Side-chain swaps in a nanobody against a host attachment protein

The target is the host attachment protein from Alphaproteobacteria.

Target sequence: MTTGPDREMWIVAADGGKALIYRNNGFDDLPDLRLVDAEDENVPPNREIFTDKPGRRADDGHGYSAMEQDDAHQREEERFLKDLAERLSDAAYKKKIERLIIFAPDRALGILRDNLDHAEPITEHMVNVDVVNEPADKLTARVKTVLAKG

Starting nanobody, numbered sequentially along the chain: QVQLQESGGGLVQAGGSLRLSCTVSGRSISRHAFGWFRQAAGKGREFVAAMRWSSGSTYHTDSVKGRFTISKDSAKNTMYLQMNSLKPEDTAVYYCAHILLLLALGDEEYVSNWGQGTQVTVSS

The predicted pose of the binder on its target:
């Protein structure tokens, strides 16, 4: 039996600082992933974040502790993932996606799961793995395996 | 929902310059993507340029590279399209767009909201 996506399918690979969205232009048994969105929170738009390790004074009169930097990074990661989930929810609400598969490490999956809203009913698989840096052909093989389970 | 309002269109001589503005309102925009499409008379809308607000990453269609520059002013929640070396074939209604998938450039299906449009006319 040959199966394929009759409906718009997106594949999301994310962690706490990077998200890639692929559209599947192929079938369930022969996926064809095209990169359609990419965001990397760790690339500052116009400013270094806490990146200058030797001079850790980020401003002229205020120093940051290592614990304050860790808290700031966790809040940024949470906001990044909540924003991602909200964009997926909006797209699902507007019927721009009909099938969704998410690959992310455990903490990121937890945040996404809690915030998917309108995208939650169309999420077919949530896979606990960090694959944001994998080449598209390797991710395609993972998608094929996941869709075969069905 | 994000609301979009264009301004800055007009009549300009070939070789001239014009700057379009798009004021964005309605919600937090920092992780969102925005861009410009244009529609010449009798044609479909075509992609011109786009950016991710947070990273400043930009994309331009080949026919405008080197001539058009997309930018932003975060304090004013305003995106700009600086158009230099204008040609008669740039004549179109220009639309500001809220883009769901930045790398699916040219696919208006992945635009979630549009501005009202502003006319740019380039005379020979």
């Amino acid at each position: 039996m040959t199966t394929g996506p009759d409906r718009e399918m997106w594949i999301v690979a994310a962690d706490g600082g990077k998200a890639l969205i692929y559209r599947n232009n192929g079938f369930d048994d022969l996926p064809d992933l095209r990169l359609v969105d990419a965001e990397d929170e760790n690339v500052p738009p116009n400013r270094e974040i806490f990146t200058d390790k030797p001079g850790r004074r980020a401003d002229d009169g205020h120093g940051y502790s290592a614990m304050e930097q860790d808290d700031a990074h966790q809040r940024e990661e949470e906001r990044f993932l909540k924003d991602l989930a909200e964009r997926l929810s909006d797209a699902a609400y507007k019927k721009k996606i009909e099938r969704l598969i998410i690959f992310a490490p455990d903490r990121a999956l937890g945040i996404l799961r809690d915030n998917l809203d309108h995208a939650e009913p169309i999420t077919e698989h949530m896979v606990n793995v960090d694959v944001v840096n994998e080449p598209a052909d390797k991710l395609t093989a993972r998608v094929k395996t996941v869709l075969a389970k069905g | 929902q994000v609301q979009l309002q264009e301004s800055g269109g007009g009549l300009v001589q070939a070789g001239g310059s014009l700057r379009l503005s798009c004021t964005v309102s309605g919600r937090s925009i920092s992780r969102h993507a925005f861009g410009w499409f244009r529609q010449a008379a009798g044609k479909g809308r075509e992609f011109v340029a786009a950016m991710r607000w947070s990273s400043g990453s930009t994309y331009h269609t080949d026919s405008v590279k080197g001539r058009f520059t997309i930018s932003k002013d975060s304090a004013k929640n305003t995106m700009y399209l600086q158009m230099n070396s204008l040609k008669p074939e740039d004549t179109a209604v220009y639309y500001c767009a809220h883009i769901l998938l930045l790398l699916a450039l040219g696919d208006e299906e992945y635009v979630s909201n549009w501005g009202q449009g502003t006319q740019v006319t380039v005379s020979s």

All structures and binding effects described here come from computation, and none has been measured.

The first step applies R52Q+S54Y+S55L+L101F to the starting design, which is the initial parent. In CDR2, R52 forms a salt bridge with target D37, S54 hydrogen-bonds to target E39, and S55 has no regular partner. In CDR3, L101 rests against target W10, I21 and V36. Predicted binding goes down sharply. The variant cannot be placed reliably on the target; a lost charge pair or crowding of the hydrophobic patch could be responsible.

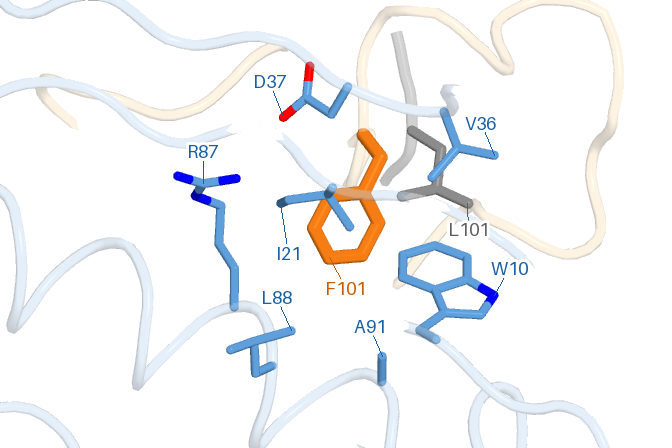
L101F beside target W10, I21 and V36, with the old side chain gray, the new one orange and target residues blue. Here and below, any dashes link polar atoms that lie close in one sampled model; the description keeps to bonds found in a majority of the models.

The next step is R31Q+L100Q. R31, in CDR1, pairs with target E41 and D83 and touches F80, close to the like-charged target R79. L100, in CDR3, leans on target K96. The binder bearing these swaps is predicted to stick far worse than the parent. No dependable binding geometry emerges, possibly because glutamine replaces neither the bulk of arginine nor the nonpolar surface of leucine.

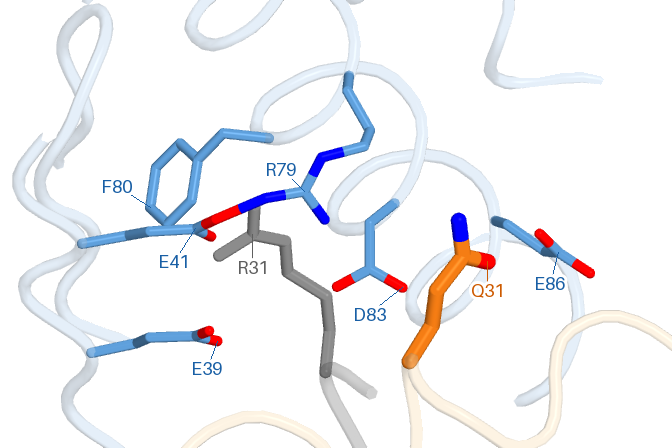
R31Q near target E41, R79, F80 and D83.

L103R+Y110L+V111T alters CDR3. L103 lies along target strand residues L35, V36 and D37, sharing a backbone hydrogen bond with V36. Y110 hydrogen-bonds to target E8 and R23 and contacts W10, while V111 grazes target K96. The modelled complex is much less tight than the parent's. Its arrangement is uncertain, but arginine probably suits the nonpolar strand residues poorly, and leucine lacks tyrosine's hydroxyl.

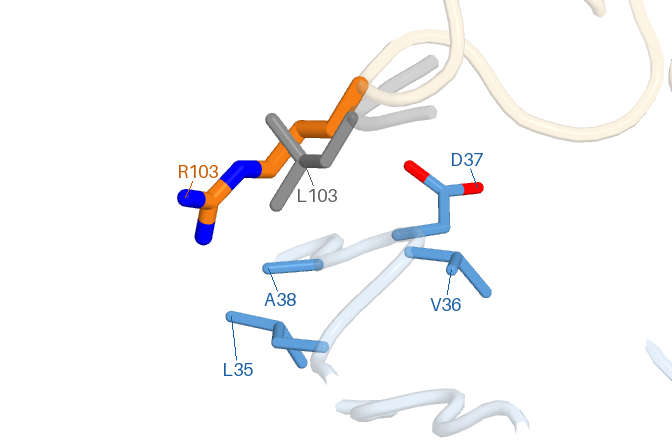
L103R alongside target L35, V36, D37 and A38.

R27K+L100V changes a CDR1 arginine that bridges to E86 and D90 on the target helix, along with the leucine beside target K96. The pair is expected to weaken the complex greatly. The new contacts are unresolved. Both swaps preserve chemical character, so reach and shape may matter at one or both sites.

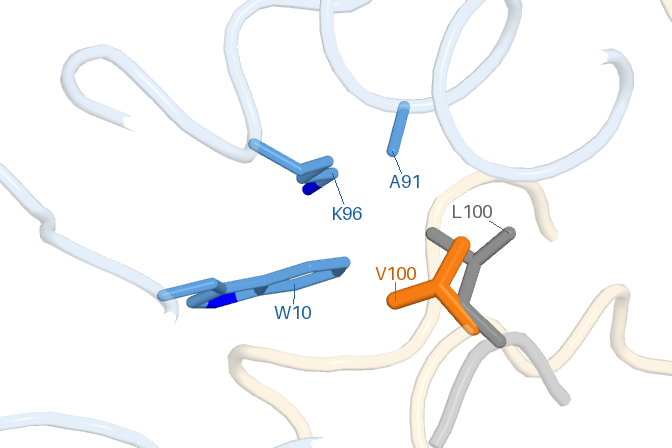
L100V near target W10, A91 and K96.

R27H+R31N+Y110R replaces both CDR1 arginines, which face target E41, D83, E86 and D90, and the tyrosine bonded to target E8 and R23. Computed binding drops steeply, and the binder finds no clear placement. Plausibly, the shorter CDR1 side chains cover the acidic surface poorly, while R110 brings a positive charge toward target R23.

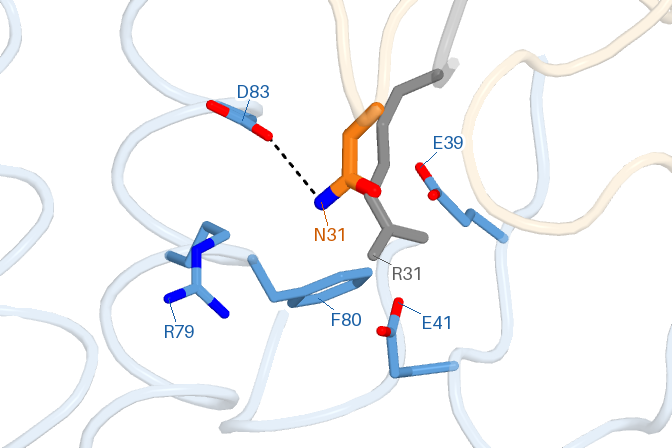
R31N with target E41, R79, F80 and D83.

Still on the starting design, R31W+S112D changes the arginine paired with target E41 and D83 and a CDR3 serine touching target K94. This binder is predicted to stick better and becomes the parent. W31 gives up the salt bridges but lies against target E41, R79, F80 and D83, while D112 adds a salt bridge to target K94. The gain may come from that charge pair, from relieving repulsion with target R79, or from both.

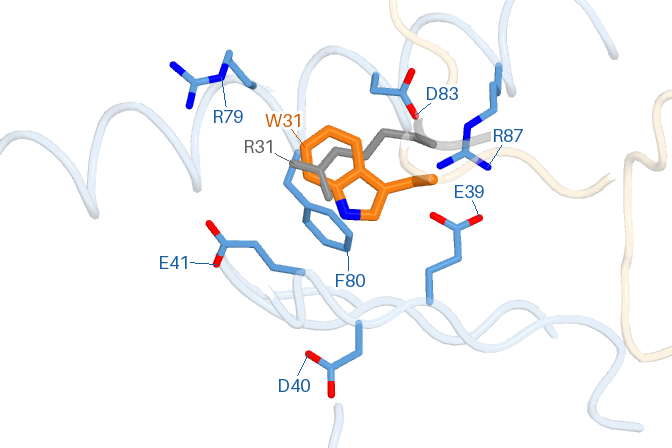
R31W among target E41, R79, F80 and D83.

L102W+L103R+D112Y involves the CDR3 leucine with a backbone hydrogen bond to target D37, its neighbor along target L35 to D37, and the aspartate paired with target K94. The resulting complex is computed to be far looser than the parent's. No trustworthy contacts can be assigned. Tyrosine cannot keep the salt bridge, and L103R is again a suspect, although it is not tested alone.

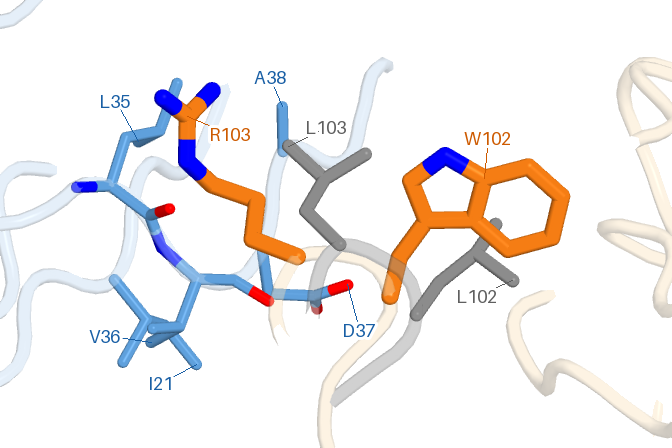
L103R and L102W near target I21 and L35 to A38, with variant and parent superimposed.

L102H is a single swap at the position that makes a backbone hydrogen bond to target D37. It is expected to weaken the complex severely, and the variant has no well-defined bound position. A backbone bond need not depend on the side chain, so the contacts do not explain why histidine is so costly in this parent.

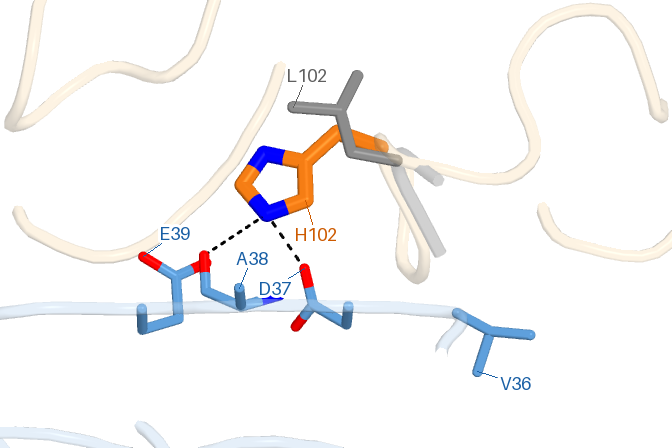
L102H beside target V36, D37, A38 and E39.

In S28T+L103V+A104Y, the CDR1 serine only brushes target D83, L103 covers target L35 to D37, and A104 sits against target V36. Predicted binding falls a long way, leaving the geometry unsettled. Valine may be too short to cover the strand, and tyrosine may be too large for the space alanine occupies.

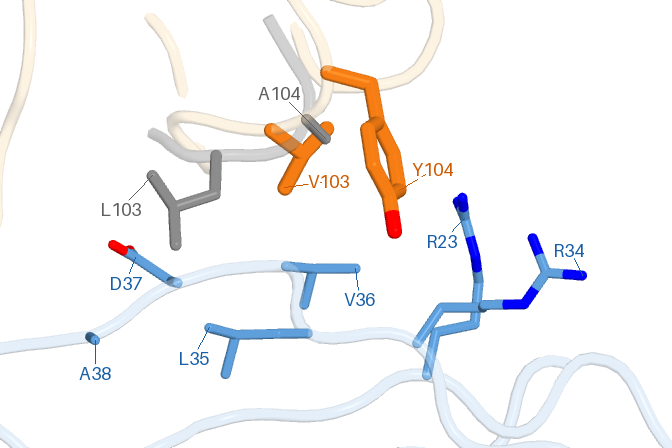
L103V and A104Y near target R23 and R34 to A38.

R52S+L101A+L103I+V111Y spans two loops. In this parent, R52 binds target D37 and the backbone of A38, the leucines together cover target W10, I21 and L35 to D37, and V111 skims target K96. The binder with all four swaps is predicted to hold far worse than the parent. It has no reliable orientation. Lost hydrophobic contact at position 101 is one likely contributor, though the swaps cannot be separated.

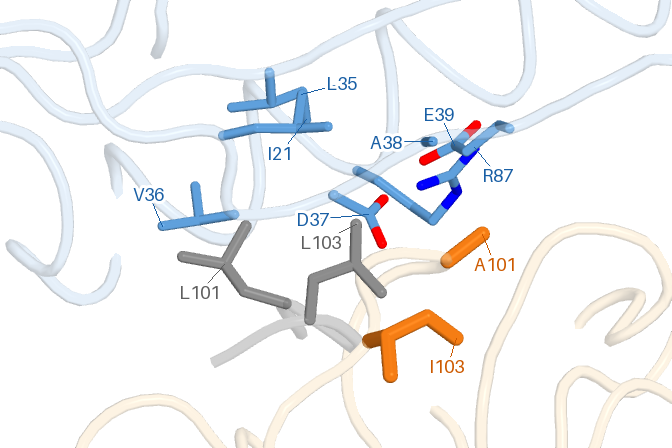
L103I and L101A near target I21, L35, V36 and D37, with variant and parent superimposed.

S54D+S55G+D112T changes S54, now only glancing target D40, the unpartnered S55, and the aspartate paired with target K94. The modelled complex is much weaker than the parent's, and its contacts remain undetermined. Threonine forfeits the salt bridge, and D54 may be repelled by the acidic target stretch from E39 to E41.

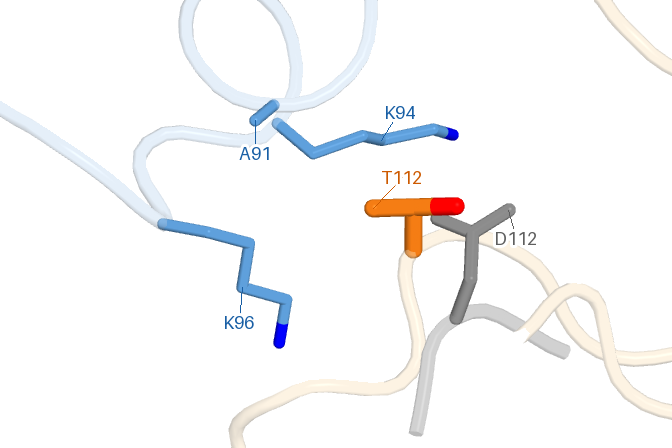
D112T near target A91, K94 and K96.

E109Q removes a charge from a CDR3 residue that makes a backbone hydrogen bond to target K96. The swap is expected to strengthen the complex and is carried forward. Q109 makes the same bond, so direct contacts do not account for the gain. Reduced repulsion from nearby target E8 is one possibility.

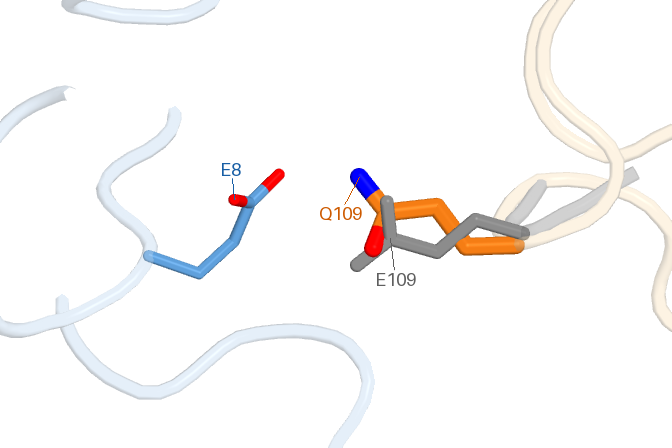
E109Q and target E8.

W31R+W53K+L102H touches all three loops. W31 rests on target E41, R79, F80 and D83, W53 in CDR2 has no lasting contact, and L102 has its backbone bond to target D37. Predicted binding goes up, making this the parent. The binder shifts: K53 forms salt bridges with target E39 and D83, R31 pairs with D83 again, and H102 keeps the backbone bond while settling against D37. Binder Q1 reaches target Y93 and R27 engages target E86 and D90, whereas R52 lets go of target D37 and A38.

The lysine between two acids is an appealing explanation, but it is not isolated. L102H, harmful alone, is accommodated here, which suggests that its effect depends on the surrounding residues and the binder's position.

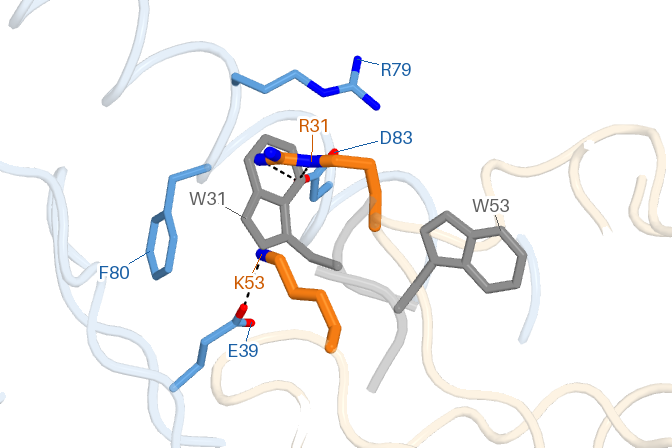
W31R and W53K near target E39, R79, F80 and D83, with variant and parent superimposed.

R27S+E108Q replaces the arginine that contacts target E86 and pairs with D90, plus a CDR3 glutamate at the fringe of target K96. The binder bearing them is predicted to stick far worse than the parent. S27 has no stable partner, and Q108 stays marginal. The binder moves, bringing its F47 onto target F50 and its R52 to target D40 and E41, while its Q1, R31 and H32 lose contacts with the helix. R27 probably helps anchor CDR1 there.

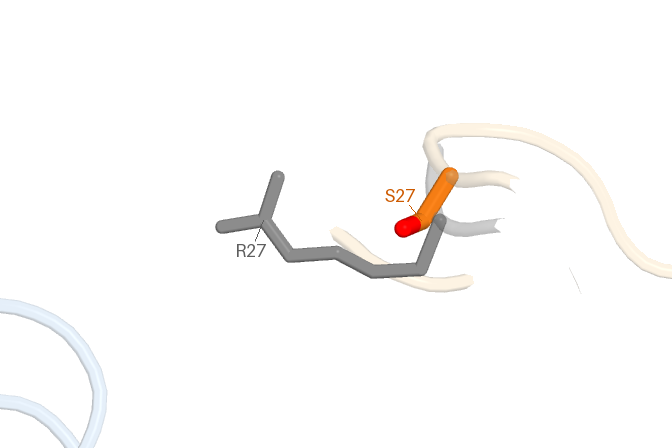
R27S, with variant and parent superimposed and no target residue near enough to draw.

In R52L+S55D+H98Y+L103F, neither CDR2 residue has a consistent partner in the parent. H98, in CDR3, touches target D90, and L103 spans target L35 to A38 with a backbone hydrogen bond to D37. The modelled complex binds more tightly, and the variant becomes the parent. Y98 adds a hydrogen bond to target D90, while F103 covers the same strand and restores the backbone pairing with target V36. Nearby, L101 regains target I21 and H102 adds a hydrogen bond to target D37, although H32 and L100 lose some helix contacts. Since L52 and D55 remain unengaged, the CDR3 swaps are the likelier contributors.

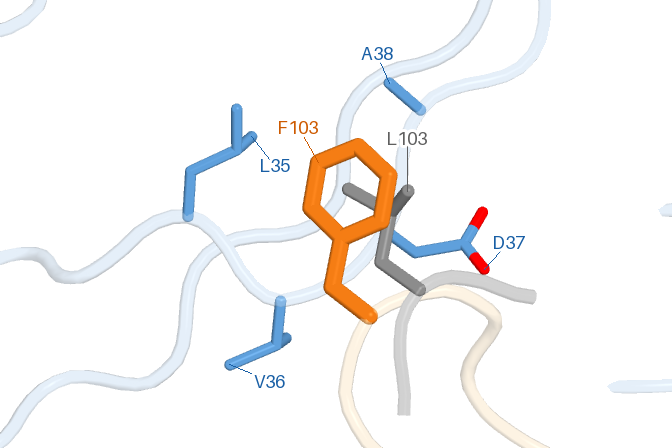
L103F alongside target L35, V36, D37 and A38.

L101M+F103V+Q109N alters the leucine on target W10, I21, V36 and D37, the phenylalanine along the target strand, and the glutamine with a backbone bond to target K96. Together they are expected to weaken the complex substantially. M101 keeps the same partners, but V103 loses target L35, A38 and the backbone pairing with V36, and N109 scarcely reaches target K96. Binder Y110 also parts from target E8, and D112 loses a backbone bond to target K94. The damage therefore seems to arise around positions 103 and 109 more than at 101.

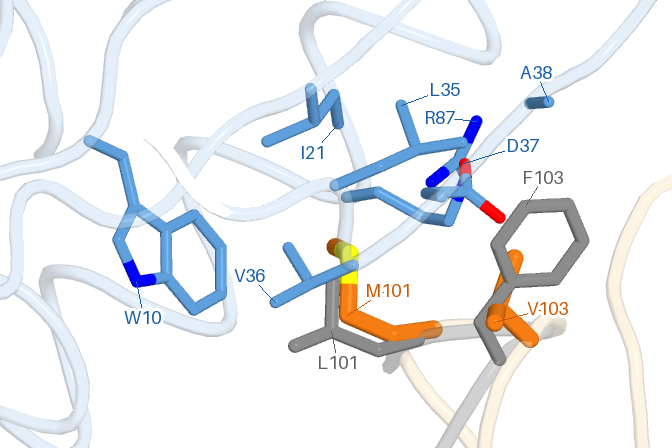
F103V and L101M near target W10, I21 and L35 to A38.

Y98S replaces the tyrosine that rests on target D90 and hydrogen-bonds to it. Computed binding goes down markedly. S98 makes no sustained contact, CDR1 loses contacts with target D83 and E86, and binder D112 ends up near the like-charged target D90. Serine also carries a hydroxyl, so the reach and bulk of the ring appear to be what matters.

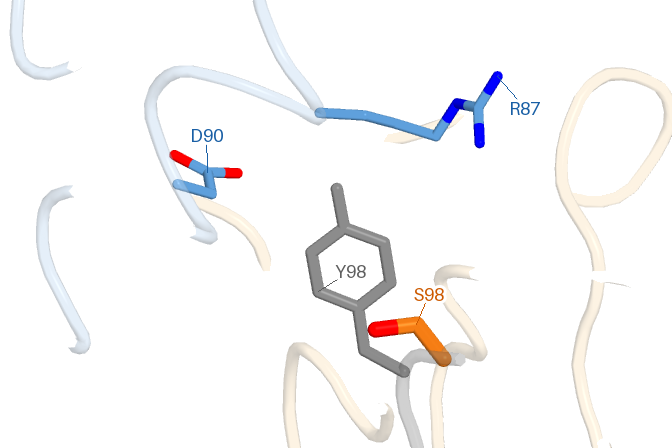
Y98S near target R87 and D90.

The best design overall is the parent established by R52L+S55D+H98Y+L103F. It carries R52L+W53K+S55D+H98Y+L102H+L103F+E109Q+S112D relative to the start, with position 31 back at arginine. It is predicted to bind far better than the starting design, through a confidently modelled interface.

Final sequence: QVQLQESGGGLVQAGGSLRLSCTVSGRSISRHAFGWFRQAAGKGREFVAAMLKSDGSTYHTDSVKGRFTISKDSAKNTMYLQMNSLKPEDTAVYYCAYILLHFALGDEQYVDNWGQGTQVTVSS

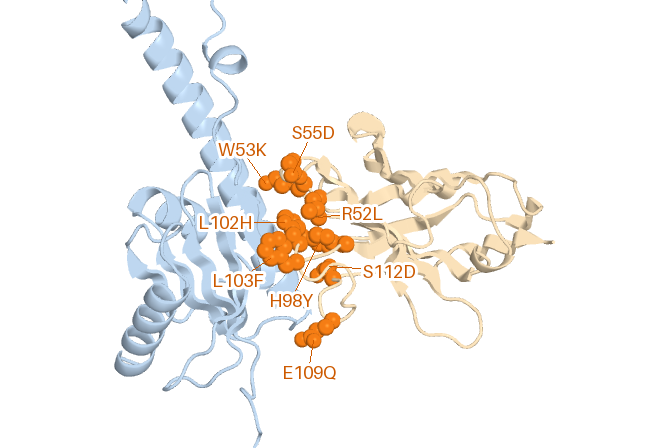
The whole final complex, with the target pale blue, the binder pale orange and side chains that differ from the start as orange spheres.

The predictions favor a binder that meets the target's acidic surface with long, positive side chains: R27 for target E86 and D90, and K53 for target E39, E41 and D83. Position 31 accommodates a large residue, either arginine or tryptophan, and position 98 favors a ring that can reach target D90, as tyrosine does with a hydrogen bond. Along the target strands, the preference is for substantial hydrophobic side chains, with L101 on target W10, I21 and V36, and F103 across target L35 to A38, supported by backbone hydrogen bonds from positions 102 and 103. Farther along CDR3, the favored residues are a neutral Q109, Y110 against target E8, W10 and R23, and an acidic D112 opposite target K94.

The predictions disfavor serine at binder position 98. With less certainty, because the swaps come in groups, they also disfavor shortening R27, placing arginine or a beta-branched residue at 103, replacing L100 or Y110, and removing the charge at 112. Histidine at 102 is favored only in combination with other swaps, so a verdict reached in one parent may not carry over to another.